# Side-chain swaps in a minibinder against a dinitrogenase iron-molybdenum cofactor biosynthesis domain-containing protein

The target was a dinitrogenase iron-molybdenum cofactor biosynthesis domain-containing protein.

Target sequence: MKRIALSCDGGFGLEASLSPHFGRCPFYVLVDVTDDQIAGFQVVKNPYFPNHQPGVIPQFIHSQKANVMIAGGMGPRAIDFFAQFGIDVATGVQGKVRDIVEAYLRGEIQGIVACEHHGQDHGCEEERR

Starting binder sequence: GEEERRKIIREIMAELDVKRAAIERYAEEEVRKGGMNPADVKAAEKEYKALFFAYEDLFKLLQ

Folding the sequences together gives this model.
């Protein structure tokens, strides 16, 4: 089983729109995938919105046991945070959650960055807004 | 003055919170039902996003 976290503008589950930013979003949808099919989903509120504290979102997504984070936009420091937690990231993605997850399962999502990139430098001070 | 300005901002934020909660309740019901109208979902998300950015801006003014 794999768990995919997607940043969302509304709490509409698989029918929600992907948010333009991984952390400035009201909700995340956690989609569970087994045998290349959607097995279920959960809608969770972003507990840190609207307060933008560095590092808290990657840690929160990790605590939800997500393996992949998909959002419209994400800065390099956030990518490094997710990599530190072993979470693959995809950015520059738009559309409805259901469509995006199905495209991901078919290998059609471009821009996926492997969770191991360079080693994490001291201090993760800045995230994209 | 400044105290009155902050009070007004908080009152506006409280009104936005009421509207936000209503949209969230609607979303929860639609997810539970599983029979969402795509146009209604899109309209609600557009309204919710506008409220959310307004709330964020007002929150910053209080910091």
């Amino acid at each position: 089983m794999k768990r995919i976290a997607l940043s969302c503008d509304g709490g509409f589950g698989l029918e929600a729109s992907l948010s333009p930013h991984f952390g400035r979003c009201p909700f995340y949808v956690l989609v569970d995938v087994t045998d290349d099919q959607i097995a279920g989903f959960q809608v969770v509120k972003n507990p840190y919105f609207p307060n933008h504290q560095p590092g808290v979102i990657p840690q929160f997504i990790h605590s939800q046991k997500a393996n992949v984070m998909i959002a419209g936009g994400m800065g390099p420091r956030a990518i490094d945070f997710f990599a530190q937690f072993g979470i693959d990231v995809a950015t520059g993605v738009q559309g409805k959650v259901r469509d995006i997850v199905e495209a991901y399962l078919r290998g059609e999502i471009q821009g996926i960055v492997a969770c191991e990139h360079h080693g994490q430098d001291h201090g993760c001070e800045e995230e994209r807004r | 003055g400044e105290e009155e300005r902050r009070k007004i901002i908080r009152e506006i934020m409280a009104e936005l919170d009421v509207k936000r909660a209503a949209i969230e309740r609607y979303a929860e019901e639609e997810v539970r039902k599983g029979g969402m109208n795509p146009a209604d979902v899109k309209a609600a998300e557009k309204e919710y996003k506008a409220l959310f950015f307004a709330y964020e801006d007002l929150f910053k003014l209080l910091q």

All structures and outcomes described here were computed predictions, and none was measured.

(1) The starting design, serving as parent, received a swap of F to Y at position 53, in helix 2, where the phenylalanine had only grazed target R24. Compared with the parent, the variant was predicted to bind more tightly, and it became the new parent. Y53 lightly touched target H21 and R24, and the neighboring binder residue F52 gained packing against target R24 and C25. The hydroxyl may have suited this polar edge of the site and helped settle F52 against the target loop.

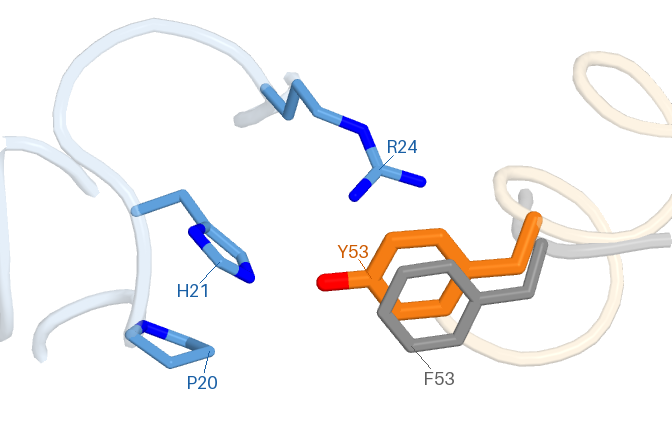
F to Y at binder position 53, with the old side chain in gray, the new one in orange, and target P20, H21 and R24 in blue. These views use one predicted model apiece and draw its polar contacts as dashes; the text goes by what most predictions agree on, which may be fewer bonds.

(2) This variant combined R to M at position 20 and E to Q at position 30, both in helix 1, with F to W at position 59 in helix 2. In the parent, R20 had brushed target F49, E30 had rested on target F12, and F59 had lain against target P50 and N51. Modelled target engagement improved, and all three swaps were carried forward. M20 made no lasting contact, Q30 stayed on target F12, and W59 sat on target P50. The larger indole may have covered the proline ring better, but no swap could be credited individually.

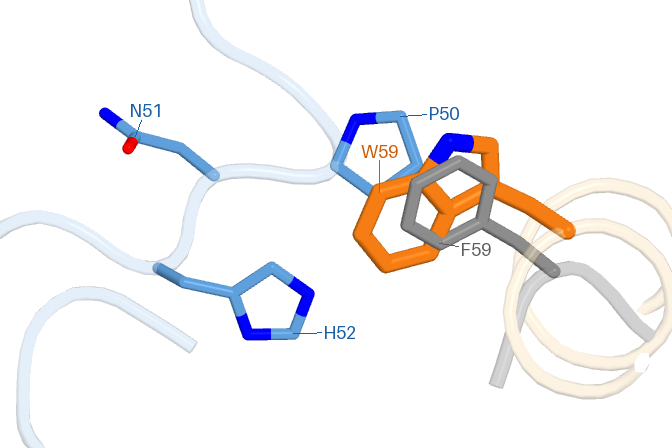
F to W at binder position 59, with target P50, N51 and H52.

(3) V to Q at position 31 replaced a helix 1 residue that had packed against target F12 and F41. The swap was expected to leave the binder less able to bind, and the parent was retained. Q31 kept the contact with target F12 and formed a hydrogen bond to the backbone of target G11, but no longer packed against target F41. The new bond apparently did not repay the loss of a compact, nonpolar group beside two aromatic rings.

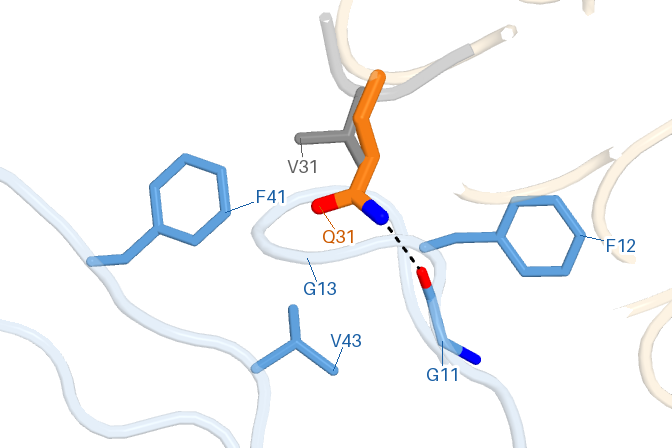
V to Q at binder position 31, with target G11, F12, G13, F41 and V43.

(4) D to E at position 17 lengthened a helix 1 side chain that had made no persistent contact with the target. The variant was predicted to keep roughly the affinity of the parent and was not adopted. E17 likewise found no regular partner, so a swap that preserved the charge probably had little to alter.

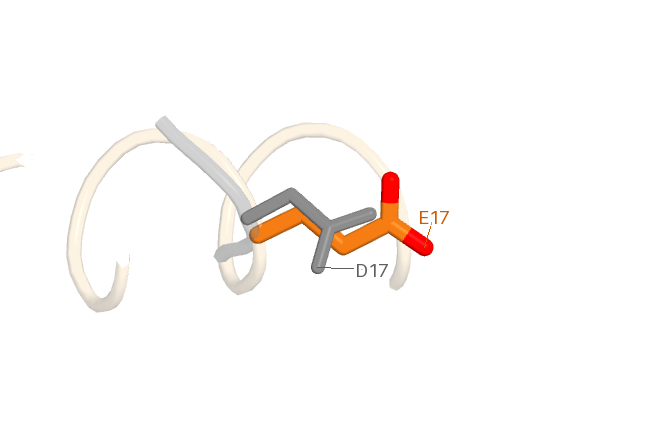
D to E at binder position 17, with no target residue near enough to be drawn.

(5) E to F at position 24, in helix 1, was combined with K to N at position 49 and Y to I at position 53, in helix 2. Binder E24 had packed against target F27 and K45 and formed a salt bridge with the latter. Binder K49 had paired with target D9, and Y53 had lightly touched target R24. In silico, affinity declined sharply, and the parent was kept. The variant could not be placed reliably on the target, leaving its contacts unknown. Removing two salt-bridging residues while adding a bulky ring may have contributed, but the effects could not be separated.

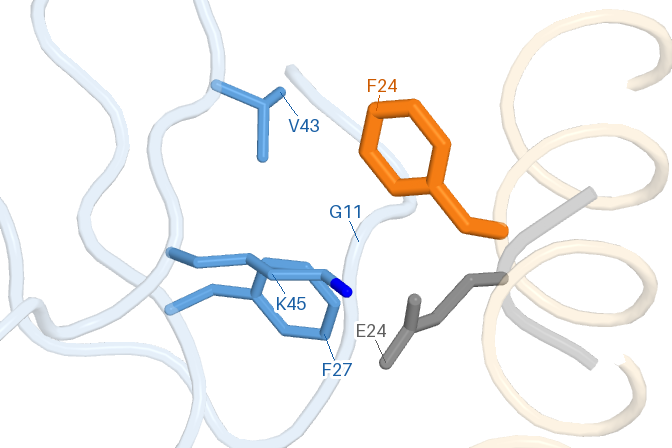
E to F at binder position 24, with target G11, F27, V43 and K45.

(6) Here E to F at position 24 was joined by M to H at position 36, in the loop between the helices, and E to T at position 45, in helix 2. Binder E24 had contacted target F27 and K45, and M36 had lain against target F12 and E15. Binder E45 had touched target F12 and hydrogen-bonded to the backbone and side chain of target S17. The combination was predicted to strongly disfavor complex formation and was dropped. No dependable binding geometry emerged. Threonine was probably too short to reproduce the glutamate's hydrogen bonds, although the other swaps could also have mattered.

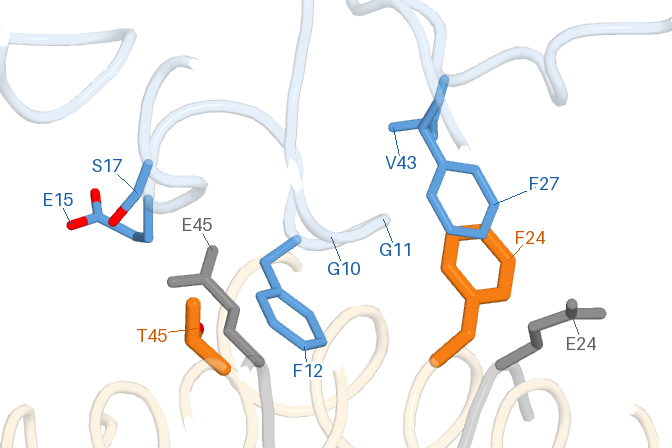
E to F at binder position 24 and E to T at position 45, with target residues including F12, E15, S17 and F27.

(7) W to K at position 59 replaced the indole that had rested on target P50, near the end of helix 2. Against the parent, the variant was predicted to bind far more weakly, so W59 stayed. K59 still reached target P50, while binder E24 lost its packing against target F27 and K45. A flexible, charged chain was presumably a poor substitute for the flat face that phenylalanine or tryptophan could offer a proline.

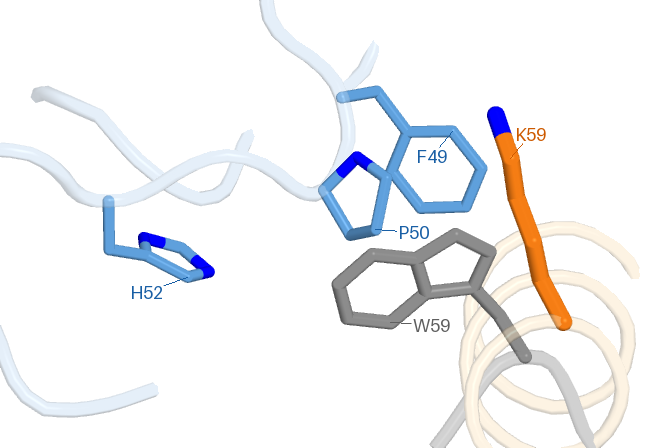
W to K at binder position 59, with target F49, P50 and H52.

(8) Three swaps ran along one face of helix 2: Y to V at position 48, F to D at position 52, and E to M at position 56. Y48 had packed against target P26 and F27, and F52 against target C25, P26 and F49. E56 had touched target F49 and formed a salt bridge with target R24. Computed target engagement was greatly reduced, and the parent stood. The modelled complex was too uncertain for contacts to be assigned. Likely contributors were the loss of two rings and an ion pair, and the placement of a carboxylate opposite a nonpolar patch.

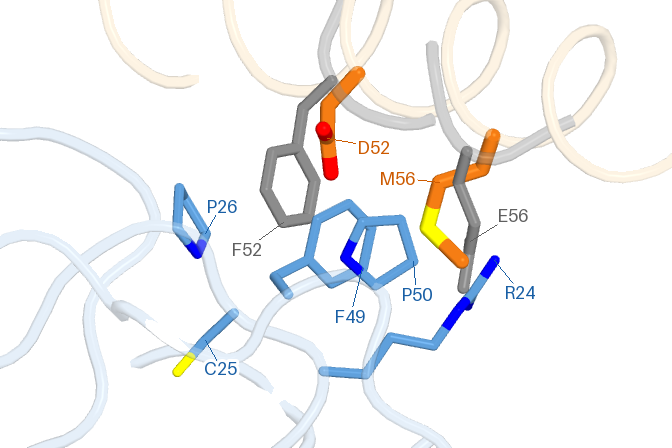
F to D at binder position 52 and E to M at position 56, overlaid on the parent's pose, with target R24, C25, P26, F49 and P50.

(9) K to L at position 49 replaced the helix 2 lysine that had lain against target D9 and formed a salt bridge with it. The swap was expected to leave the binder better able to bind, and this variant became the parent. L49 packed against both D9 and P26 of the target. Salt bridges near solvent often yield little net stabilization, and nonpolar contact with the proline was plausibly worth more.

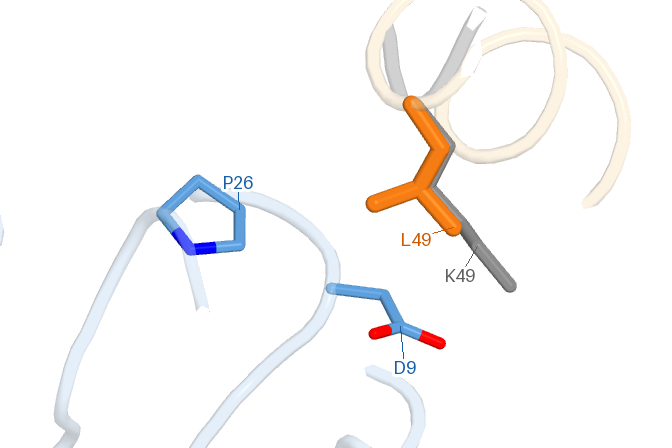
K to L at binder position 49, with target D9 and P26.

(10) L to I at position 49 changed the branching of the side chain that had contacted target D9 and P26. The variant was predicted to retain about the same affinity, and leucine was kept. I49 touched the same two residues, suggesting that nonpolar bulk mattered more than exact shape. Binder K60 came near the similarly charged target R24, with no evident net cost.

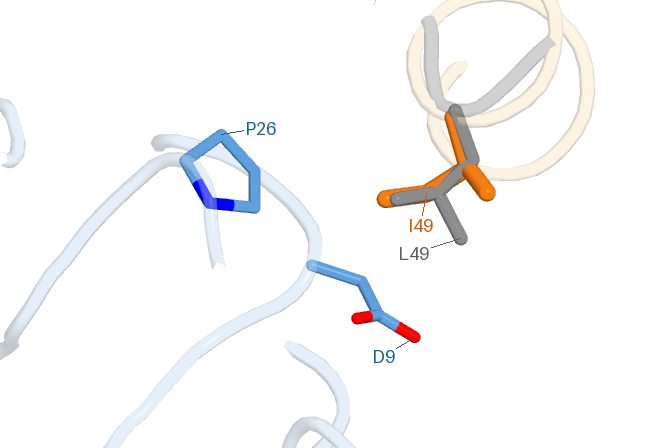
L to I at binder position 49, with target D9 and P26.

(11) L to R at position 49 put a positive charge in place of the leucine that had rested on target D9 and P26. In silico, affinity declined relative to the parent, which was retained. R49 formed a salt bridge with target D9 and touched target P20, but left target P26. Binder K42 also lost a hydrogen bond to target S17. Together with the lysine result, this suggested that covering the target's P26 was more useful here than pairing with its aspartate.

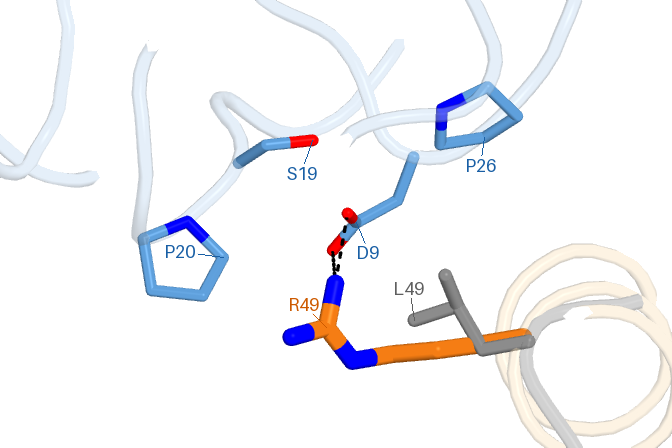
L to R at binder position 49, with target D9, S19, P20 and P26.

(12) E to A at position 45 shortened a helix 2 residue that had packed against target D9, F12 and S17 and hydrogen-bonded to the serine's backbone and side chain. The swap was computed to strongly disfavor complex formation and was not kept. A45 only skimmed target D9 and F12, and the hydrogen bonds to target S17 disappeared, including the one from binder K42. The glutamate therefore appeared to anchor this target loop, a role that a methyl group could not fill.

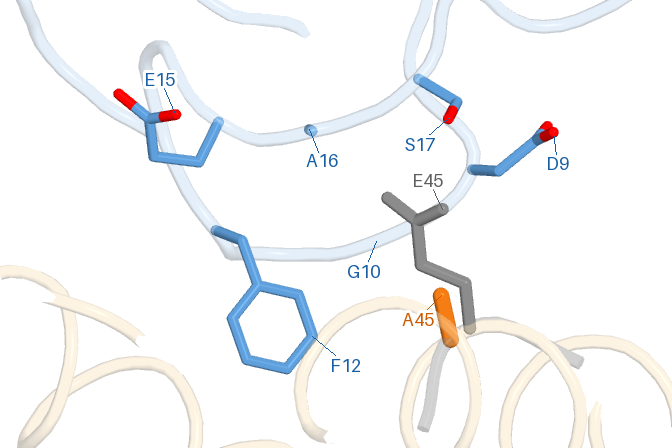
E to A at binder position 45, with target D9, G10, F12, E15, A16 and S17.

(13) F to V at position 52 replaced the helix 2 ring that had lain against target R24, C25, P26 and F49. Predicted binding was much weaker than that of the parent, which remained in place. V52 reached only target F49. Elsewhere, binder E24 lost packing against target K45, Y53 lost packing against target R24, and K42 lost its hydrogen bond to target S17. Valine was probably too small to span the patch, and the scattered losses suggested that the ring also helped seat the binder.

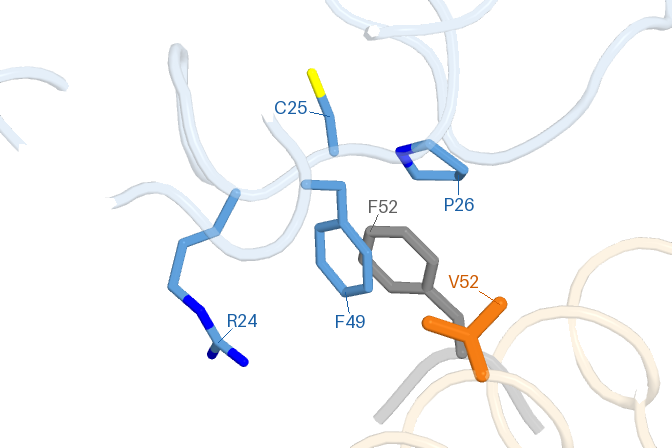
F to V at binder position 52, with target R24, C25, P26 and F49.

(14) M to Q at position 36, in the loop, was combined with L to P at position 49 and F to L at position 52, in helix 2. M36 had contacted target F12 and E15, L49 had touched target D9 and P26, and F52 had covered target R24, C25, P26 and F49. Modelled target engagement fell steeply, and the swaps were discarded. The variant had no well-defined placement on the target. Proline may have distorted the helix, and leucine offered less surface than phenylalanine, but no single cause was isolated.

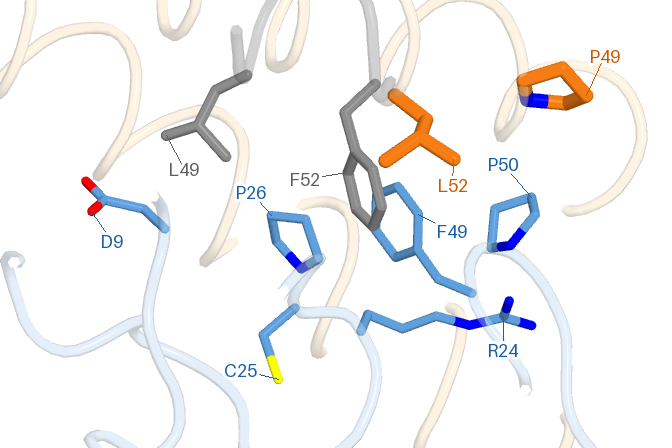
F to L at binder position 52 and L to P at position 49, with target D9, R24, C25, P26, F49 and P50.

(15) A to R at position 27, in helix 1, accompanied K to I at position 42 and Y to A at position 48, in helix 2. Binder A27 had sat against target G11 and F12, K42 had hydrogen-bonded to target S17, and Y48 had rested on target P26 and F27. These swaps were expected to leave the binder far less able to bind, and none was carried forward. The predicted arrangement was too doubtful to interpret. Arginine may have crowded a space suited to alanine, though losing the tyrosine ring or the lysine's hydrogen bond could also have contributed.

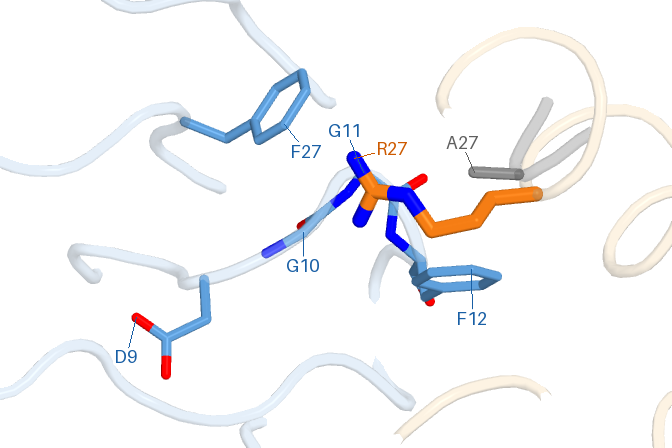
A to R at binder position 27, overlaid on the parent's pose, with target D9, G10, G11, F12 and F27.

(16) E to Y at position 56 replaced a helix 2 glutamate that had packed against target R24 and F49, formed a salt bridge with that arginine, and hydrogen-bonded to target H52. The variant was predicted to lose much of its affinity, and the parent was retained. No trustworthy complex was obtained, so the new contacts could not explain the result. A bulky, neutral ring was presumably ill suited to a position where a carboxylate had engaged both arginine and histidine.

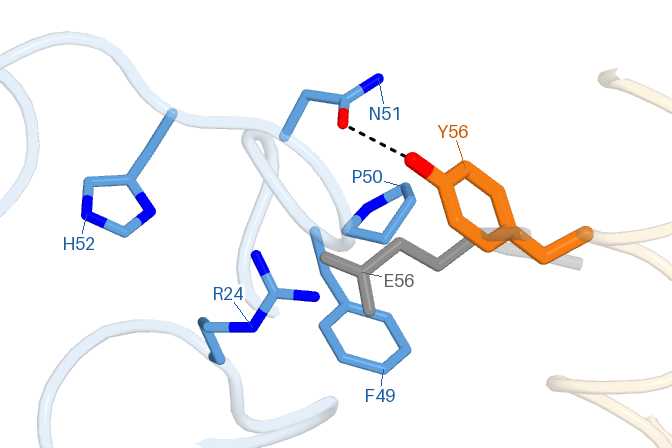
E to Y at binder position 56, with target R24, F49, P50, N51 and H52.

The best design overall was variant 9, which was predicted to bind far better than the starting design. It carried R to M at position 20, E to Q at position 30, K to L at position 49, F to Y at position 53, and F to W at position 59.

Final binder sequence: GEEERRKIIREIMAELDVKMAAIERYAEEQVRKGGMNPADVKAAEKEYLALFYAYEDLWKLLQ

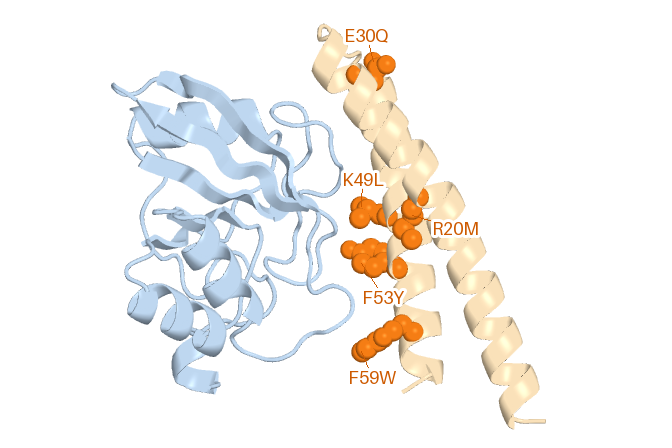
The whole final complex, with the target in pale blue, the binder in pale orange, and the side chains that differed from the start as orange spheres.

Overall, the predictions favored a binder that covered the target's prolines and phenylalanines with nonpolar side chains. On helix 2, this meant phenylalanine at position 52 against target C25, P26 and F49, an aromatic ring at position 59 over target P50, and leucine or isoleucine at position 49 beside target P26. Tyrosine was preferred to phenylalanine at position 53, near target R24. On helix 1, valine was preferred to glutamine at position 31, where it helped enclose target F12 along with binder Y26, A27, Q30, M36, V41 and A44. Binder E24, A27, M36, K42 and Y48 all contacted the target but were changed only in combinations, so their individual requirements remained unresolved.

Among polar contacts, the predictions favored glutamate at binder position 45, hydrogen-bonded to target S17, and at position 56, engaging target R24 and H52. They argued against shrinking the side chains at positions 45 or 52, placing tyrosine at position 56 or lysine at position 59, and trading nonpolar packing for a hydrogen bond at position 31 or a salt bridge at position 49.